User: A glutamate sits on a strand among largely hydrophobic neighbours in this site on the tryptophan synthase alpha chain from Bacillales. We start from an 81-residue minibinder.

Target: MNRIEQTFSILQSNNKKAFIPYILAGDGGLNSLVDRLSILERFGASAIEVGVPFSDPVADGPTIQQAGLRALQNGTTLKGIIAELEKAREIISIPILLMTYLNPIYSYGIDKFVHDIRSAGVDGCIIPDLPIEEEEIITPQLEEAQIELIRLVTLTTPLERVKTISSKGRGFLYTVTVKGITGVRNEYDAKLQQFLKTVKEISPIPVMAGFGISTKEQMAELTEYCDGVIVGSKIVDLFAQNGLSEMEELMSSFKQETKLV

Starting binder: MTRFERVYKIAKKRFKEVLKEYYDEDNYEELLDLFESPEFQEELRRLFERYVGDFDGEDAGKILRKIVDELVTQLAFNANR

Folding the sequences together gives this model.
Amino acid sequence: MNRIEQTFSILQSNNKKAFIPYILAGDGGLNSLVDRLSILERFGASAIEVGVPFSDPVADGPTIQQAGLRALQNGTTLKGIIAELEKAREIISIPILLMTYLNPIYSYGIDKFVHDIRSAGVDGCIIPDLPIEEEEIITPQLEEAQIELIRLVTLTTPLERVKTISSKGRGFLYTVTVKGITGVRNEYDAKLQQFLKTVKEISPIPVMAGFGISTKEQMAELTEYCDGVIVGSKIVDLFAQNGLSEMEELMSSFKQETKLV
Amino acid sequence: MTRFERVYKIAKKRFKEVLKEYYDEDNYEELLDLFESPEFQEELRRLFERYVGDFDGEDAGKILRKIVDELVTQLAFNANR
């Protein structure tokens, strides 16, 4: 059984919500990756999204752009990341999700990439520039390797397309949204809540909110309407500032005692 | 290469050009409105006709919408992590 399904099954049985932090591999040096994954597991992460640095960071926010620049300056490669993830699997048991764009996968070779991430103990992939219409370039290999392809929807995705994407989905459905408009904060919050309610009703798999979350209060509010949260820039910033006490407090309500073995 | 794959590649290139010229953290909602506007979608339609040739099939509008939905989702993912 894939670790992602095991994790959500345990969370559901305990009436708990998931917390999935994001880190960029090689930020702080590739030699810190295993330690950072271990810290996140200890603090209560349900799974970890590990990003592959990429040299074309169009539309990334400043936090993720700077992390990417630091990782590239450290000489981080996809091959090096996979080797460190293999080491990490010796000491951590929660799911690992690898986030990368298509071009690094093509450069590595699709069959080789899937084989090597399977051997390293990766449980899922997030490939944000792979549309559902084109996913057959890799889905046979991912399915054979029992690696989940995590799919995305957003606030403006037509409902029929949400149904199509979520019905093919495994692992969890990654929901994203745009920044709110200035001024009418309560109206924007109501739209987000209704979006999550609607998607949760449609989706046969857990629904995760990746909404630029930075506070405990935001997480508590959003998890009323979904199965968990994905937190990127805040975690990246906290590692950069050596803010481990703040990170532990941010994550404290998600910690659970059940081990995955 | 499939018809969807060809038009998606053209649209993605144009999408990146617009981002490269206009993207600012504070104008994300304006860019979303632009990408979903009838004017931008008509520009994509003309590009598809020019480079793919016979894009005027019965499902052209559906294909265009799917492409815009995917590109907007990618923008939201990148901007709000």

What happens with p.Glu70His/p.Asn78Glu in the binder?

Expert: It is predicted to bind better and becomes the parent, the best design so far. All structures and outcomes here are computed, with no binding measurements behind them. Binder His70 gives up a salt bridge to target Arg161 but removes a negative charge beside target Glu133. Binder Glu78 keeps the hydrogen bond to target Tyr101 and adds bonds to the backbone of Val58 and Ala59. Either swap could be responsible.

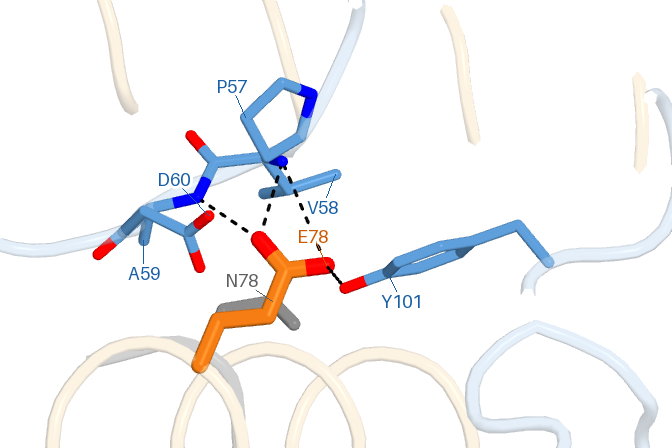
Swap p.Asn78Glu near target Val58, Ala59 and Tyr101, with the old side chain gray, the new one orange and target residues blue. Throughout, dashed lines are the polar contacts of just the one model drawn; the discussion ignores those that don't recur across predictions.

User: What about p.Glu78Ser/p.Arg81Leu?

Expert: The pair is predicted to be harmless, without a gain, so the parent stays. Binder Ser78 retains only the bond to target Tyr101, and binder Leu81 loses the salt bridge to target Asp60. A new bridge from binder Asp69 to target Arg161 may compensate.

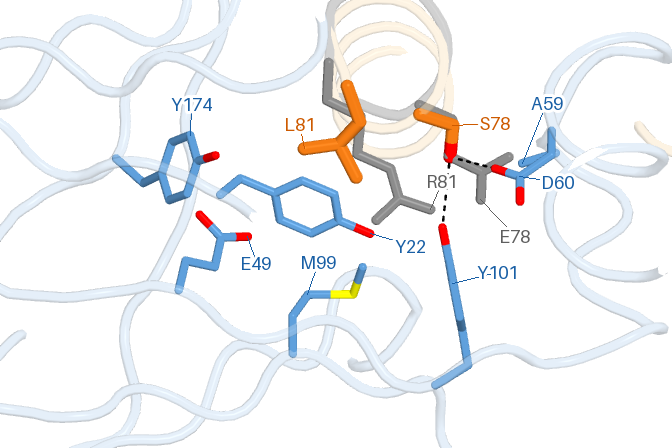
Swaps p.Glu78Ser/p.Arg81Leu near target Tyr22, Asp60 and Tyr101.

User: And p.Glu5His/p.Glu25Gln?

Expert: The modelled interaction gets stronger, making this the parent. Binder His5 hydrogen-bonds to target Glu134, replacing a likely repulsion between glutamates. Binder Gln25 only grazes the target loop from Ala59 to Pro62.

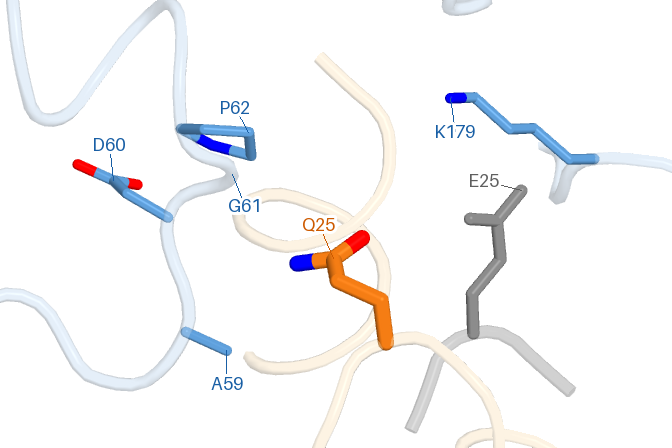
Swap p.Glu25Gln beside target Ala59 to Pro62.

User: How does p.Phe4Tyr/p.His5Tyr fare?

Expert: It is a poorer predicted binder. Binder Tyr4 loses contact with target Glu133, while binder Tyr5 leaves target Glu134 for Leu102. The first helix seems to sit less well against this acidic patch.

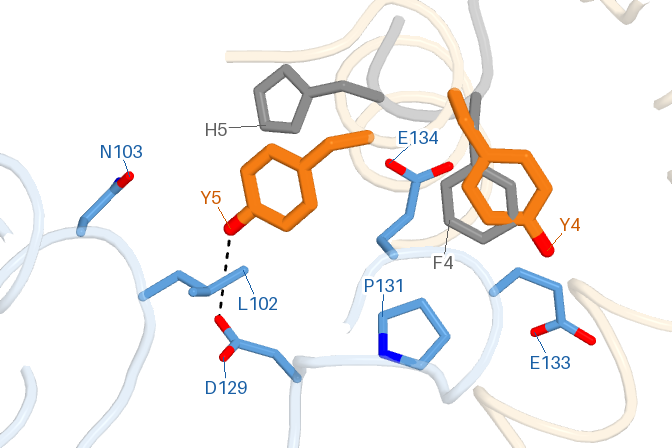
Swaps p.Phe4Tyr/p.His5Tyr near target Leu102, Pro131 and Glu134, with the old binder laid onto the new pose.

User: What does p.Tyr23Ile/p.Thr73Tyr do?

Expert: It is predicted to be very harmful. Binder Ile23 still touches target Ala59. Binder Tyr73 gains hydrogen bonds to target Thr157 and Arg161 but abandons Leu152 and Val153, suggesting the ring is too large for threonine's niche.

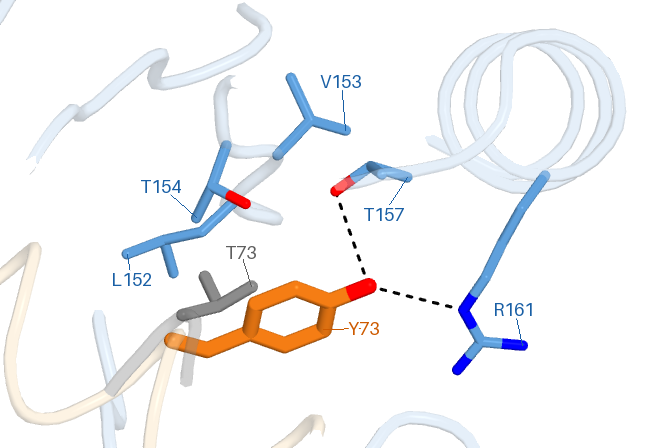
Swap p.Thr73Tyr near target Leu152, Val153, Thr157 and Arg161.

User: And p.Phe4Asp/p.Tyr28Ile/p.Lys66Arg/p.Ala76Leu?

Expert: This design is predicted to bind much worse. Binder Asp4 replaces ring packing on target Pro131 with a negative charge near Glu134, a plausible cause. Binder Leu76 shifts from target Val176 to Thr154 and Val178. Binder Ile28 keeps its contact with target Val178, and binder Arg66 gains a salt bridge to target Glu133.

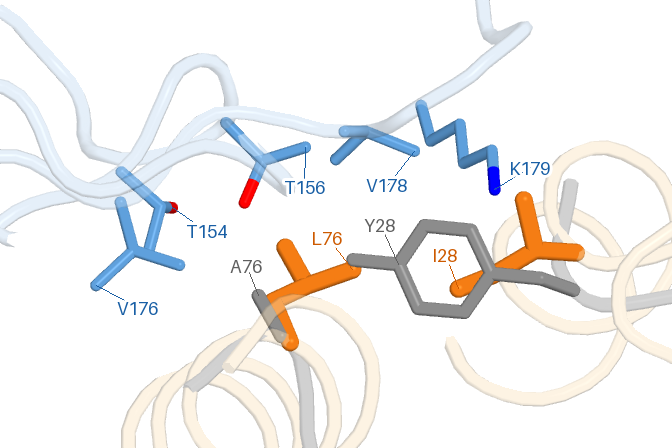
Swaps p.Tyr28Ile/p.Ala76Leu near target Thr154, Val176 and Val178.

User: What about p.Tyr28Asp/p.Pro38Glu/p.Phe77Tyr/p.Asn80Gly?

Expert: The modelled interaction gets weaker. Binder Tyr77 keeps the hydrophobic contacts of phenylalanine and hydrogen-bonds to target Glu49, that strand glutamate. However, binder Asp28 loses target Val178, and binder Gly80 has no side chain to hold the target loop from Thr177 to Lys179. Binder position 38 makes no lasting contact.

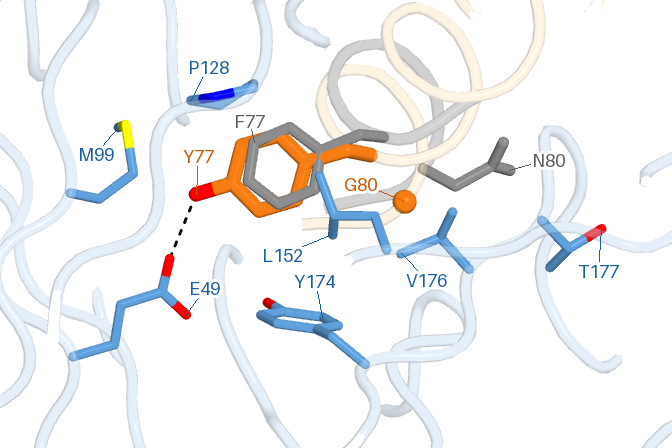
Swaps p.Phe77Tyr/p.Asn80Gly near target Glu49, Tyr174 and Thr177.

User: How about p.Gln25Glu/p.Asp69Val?

Expert: It is a much poorer predicted binder. Binder Glu25 loses a faint loop contact. Binder Val69 still touches target Arg161 but cannot complement its charge. Hydrogen bonds from binder His5 and Tyr8 also vanish, though the local changes hardly explain so large a drop.

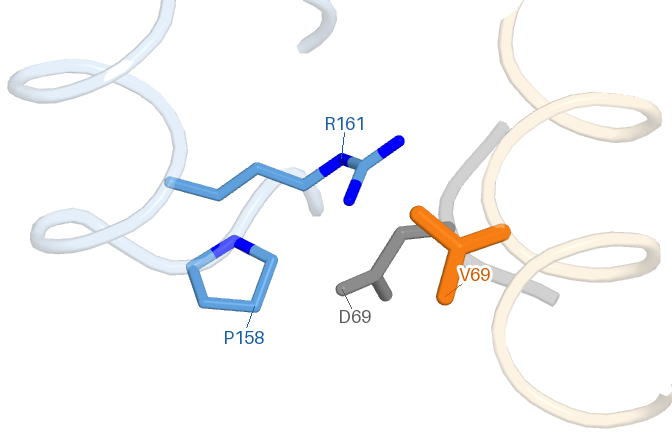
Swap p.Asp69Val near target Pro158 and Arg161.

User: And p.Glu29Ile/p.Ala79Glu?

Expert: Together they are predicted to be harmful. Binder Ile29 reaches target Ile181, and binder Glu79 presses on target Ala59. Binder Leu19 and Tyr23 lose their hold on target Val58 and Ala59, perhaps because the larger glutamate crowds that loop.

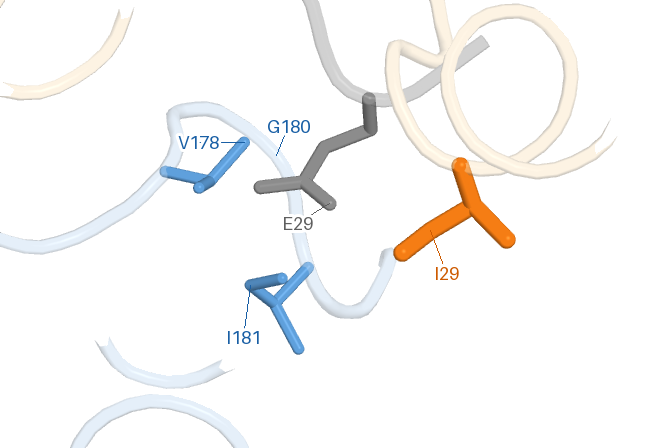
Swap p.Glu29Ile near target Val178, Gly180 and Ile181.

User: What comes of p.Met1Glu/p.Glu29Leu/p.Phe77Tyr/p.Ala79Asp?

Expert: It is predicted to bind worse. Binder Tyr77 again bonds to target Glu49, and binder Asp79 meets target Lys179. Binder Leu29 just brushes target Gly180 and Ile181, while binder Glu1 stays clear. Binder Leu19 again loses target Val58, but the contacts reveal no clear culprit.

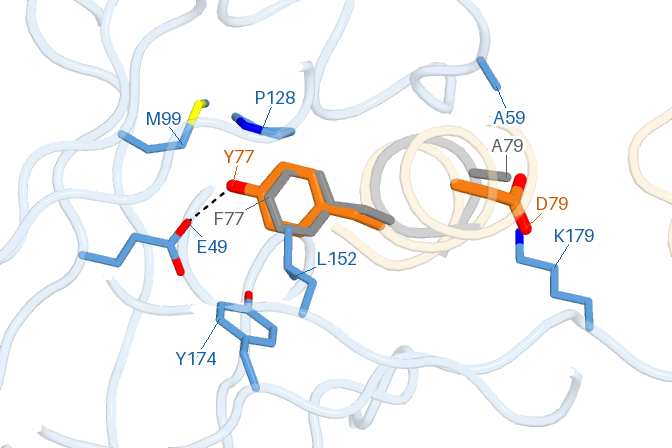
Swaps p.Phe77Tyr/p.Ala79Asp near target Glu49, Met99 and Lys179.

User: What about p.Thr73Phe/p.Glu78His/p.Asn80Met/p.Arg81Val?

Expert: The modelled interaction gets far weaker, and the binder's placement is too uncertain to read new contacts. The swaps remove binder side chains that engaged target Leu152, Tyr101, Lys179 and Asp60, respectively, possibly too many anchors at once.

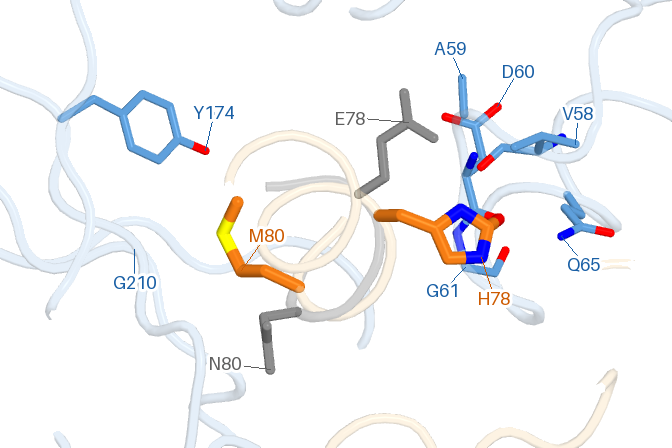
Swaps p.Glu78His/p.Asn80Met near target Val58, Asp60 and Gly210.

User: And p.Tyr23Trp/p.Arg81Val?

Expert: This pair is predicted to be very harmful. Binder Trp23 moves from target Ala59 to Val178. Binder Val81 loses the Asp60 salt bridge and Tyr22 hydrogen bond on the target. Leucine lost those too without a net cost, so valine's shape or the tryptophan may matter more.

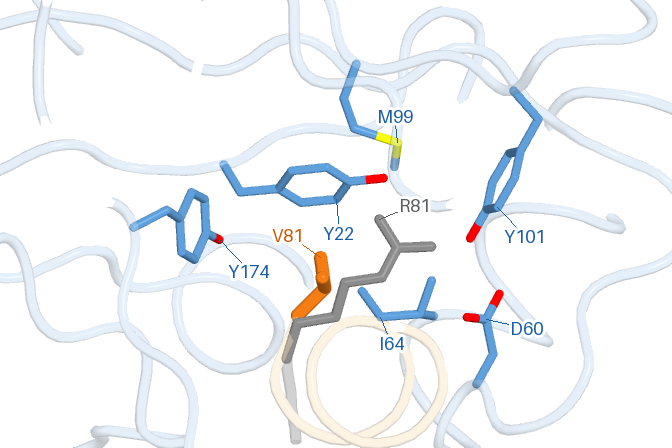
Swap p.Arg81Val near target Tyr22, Asp60 and Ile64.

User: How does p.Asp54Lys/p.Gln74Ile fare?

Expert: It is a better predicted binder and takes over as parent. Binder position 54 stays off the target. Binder Ile74 keeps contact with target Asp129 but releases Pro128, whose backbone now bonds to binder His70. That bond also appears in poorer designs, so the contacts leave the gain unexplained.

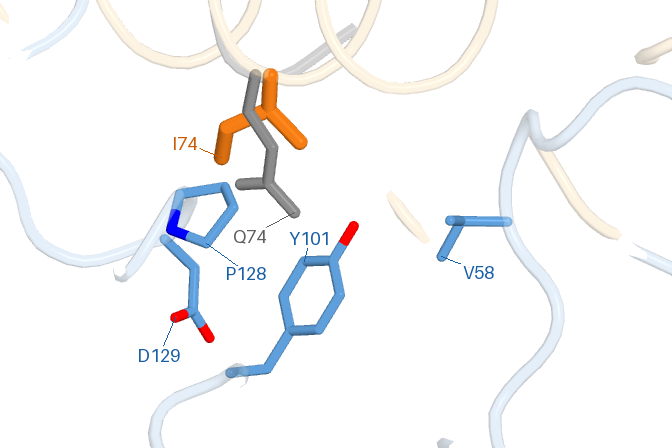
Swap p.Gln74Ile near target Pro128 and Asp129.

User: What does p.Ala79Phe/p.Arg81Phe do?

Expert: Predicted binding is about unchanged, and the parent stays. Binder Phe79 rests on target Val178. Binder Phe81 trades arginine's polar bonds for packing against target Tyr22, Ile64 and Met99, apparently an even exchange overall.

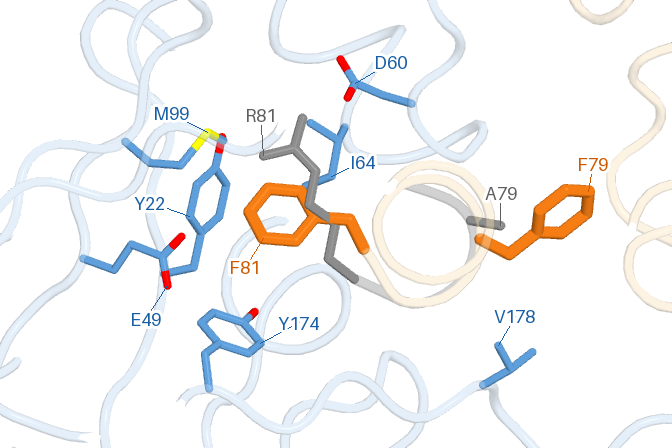
Swaps p.Ala79Phe/p.Arg81Phe near target Tyr22, Ile64, Met99 and Val178.

User: And p.Phe77Lys/p.Asn80Trp?

Expert: The design is predicted to bind far worse. Binder Lys77 forms a salt bridge with target Glu49 but loses Val176, and burying a charge among hydrophobic residues is probably costly. Binder Trp80 loses the hydrogen bonds to target Thr177, Lys179 and Gly212.

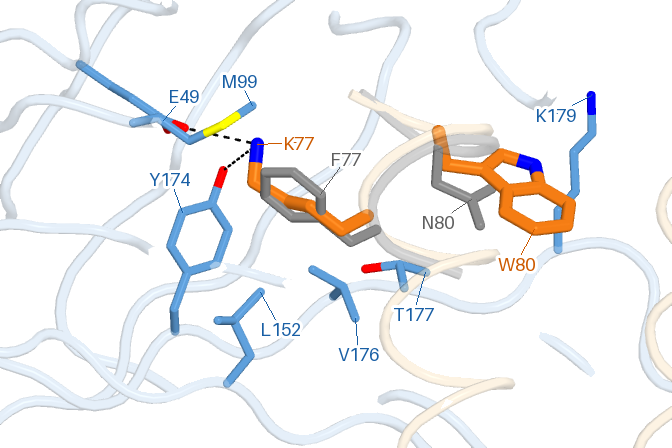
Swaps p.Phe77Lys/p.Asn80Trp near target Glu49, Val176 and Lys179.

User: What about p.Leu34Ile/p.Arg46Phe/p.Lys66Ala/p.Phe77Tyr?

Expert: The combination is predicted to be helpful and becomes the parent. Binder Tyr77 bonds to target Glu49 while preserving the ring's packing. Binder Ala66 largely withdraws from target Glu133, and binder positions 34 and 46 lie off the interface. Binder Tyr23 and Tyr28 gain bonds to the target backbone from Ala59 onward. Tyr77 also appears in two poorer designs, so it cannot take sole credit.

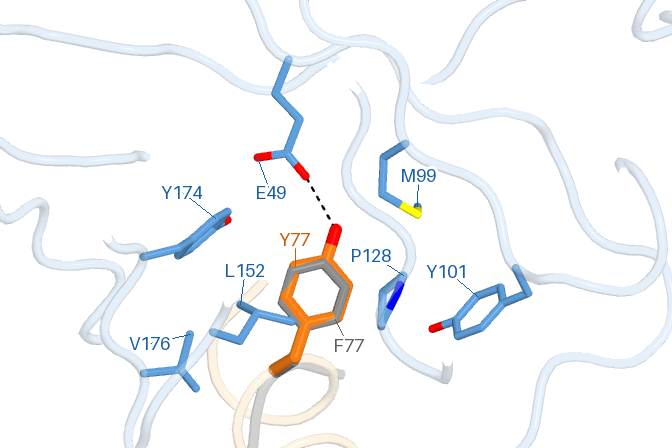
Swap p.Phe77Tyr near target Glu49, Met99, Leu152 and Tyr174.

User: Which design is best overall?

Expert: That last one, predicted to bind far better than the start, with a confidently modelled interface. It carries p.Glu5His/p.Glu25Gln/p.Leu34Ile/p.Arg46Phe/p.Asp54Lys/p.Lys66Ala/p.Glu70His/p.Gln74Ile/p.Phe77Tyr/p.Asn78Glu.

Final binder: MTRFHRVYKIAKKRFKEVLKEYYDQDNYEELLDIFESPEFQEELRFLFERYVGKFDGEDAGKILRAIVDHLVTILAYEANR

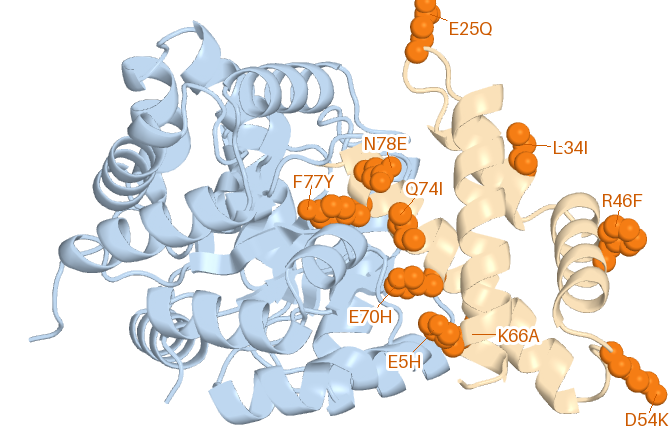
The final complex, with the target pale blue, the binder pale orange and side chains that differ from the start as orange spheres.

User: So what does this target want?

Expert: The predictions favor a fourth binder helix anchored by an aromatic ring at 77, among target Met99, Pro128, Leu152, Tyr174 and Val176, where tyrosine can also reach Glu49. Around it they favor small binder residues at 73 and 76, Asp69 beside target Arg161, and Glu78 and Asn80 for hydrogen bonding. Binder position 81 accepts arginine and seems to tolerate leucine or phenylalanine.

Along target Pro131, Glu133 and Glu134, they favor binder Phe4 for packing and histidines at 5 and 70. Binder Tyr23 and Tyr28 hold the target loop around Ala59.

They disfavor acids facing those glutamates or at binder position 79, bulk at 73, lysine at 77, valine at 81 and replacing Asn80. Since every design combines swaps, each single-position preference remains an inference.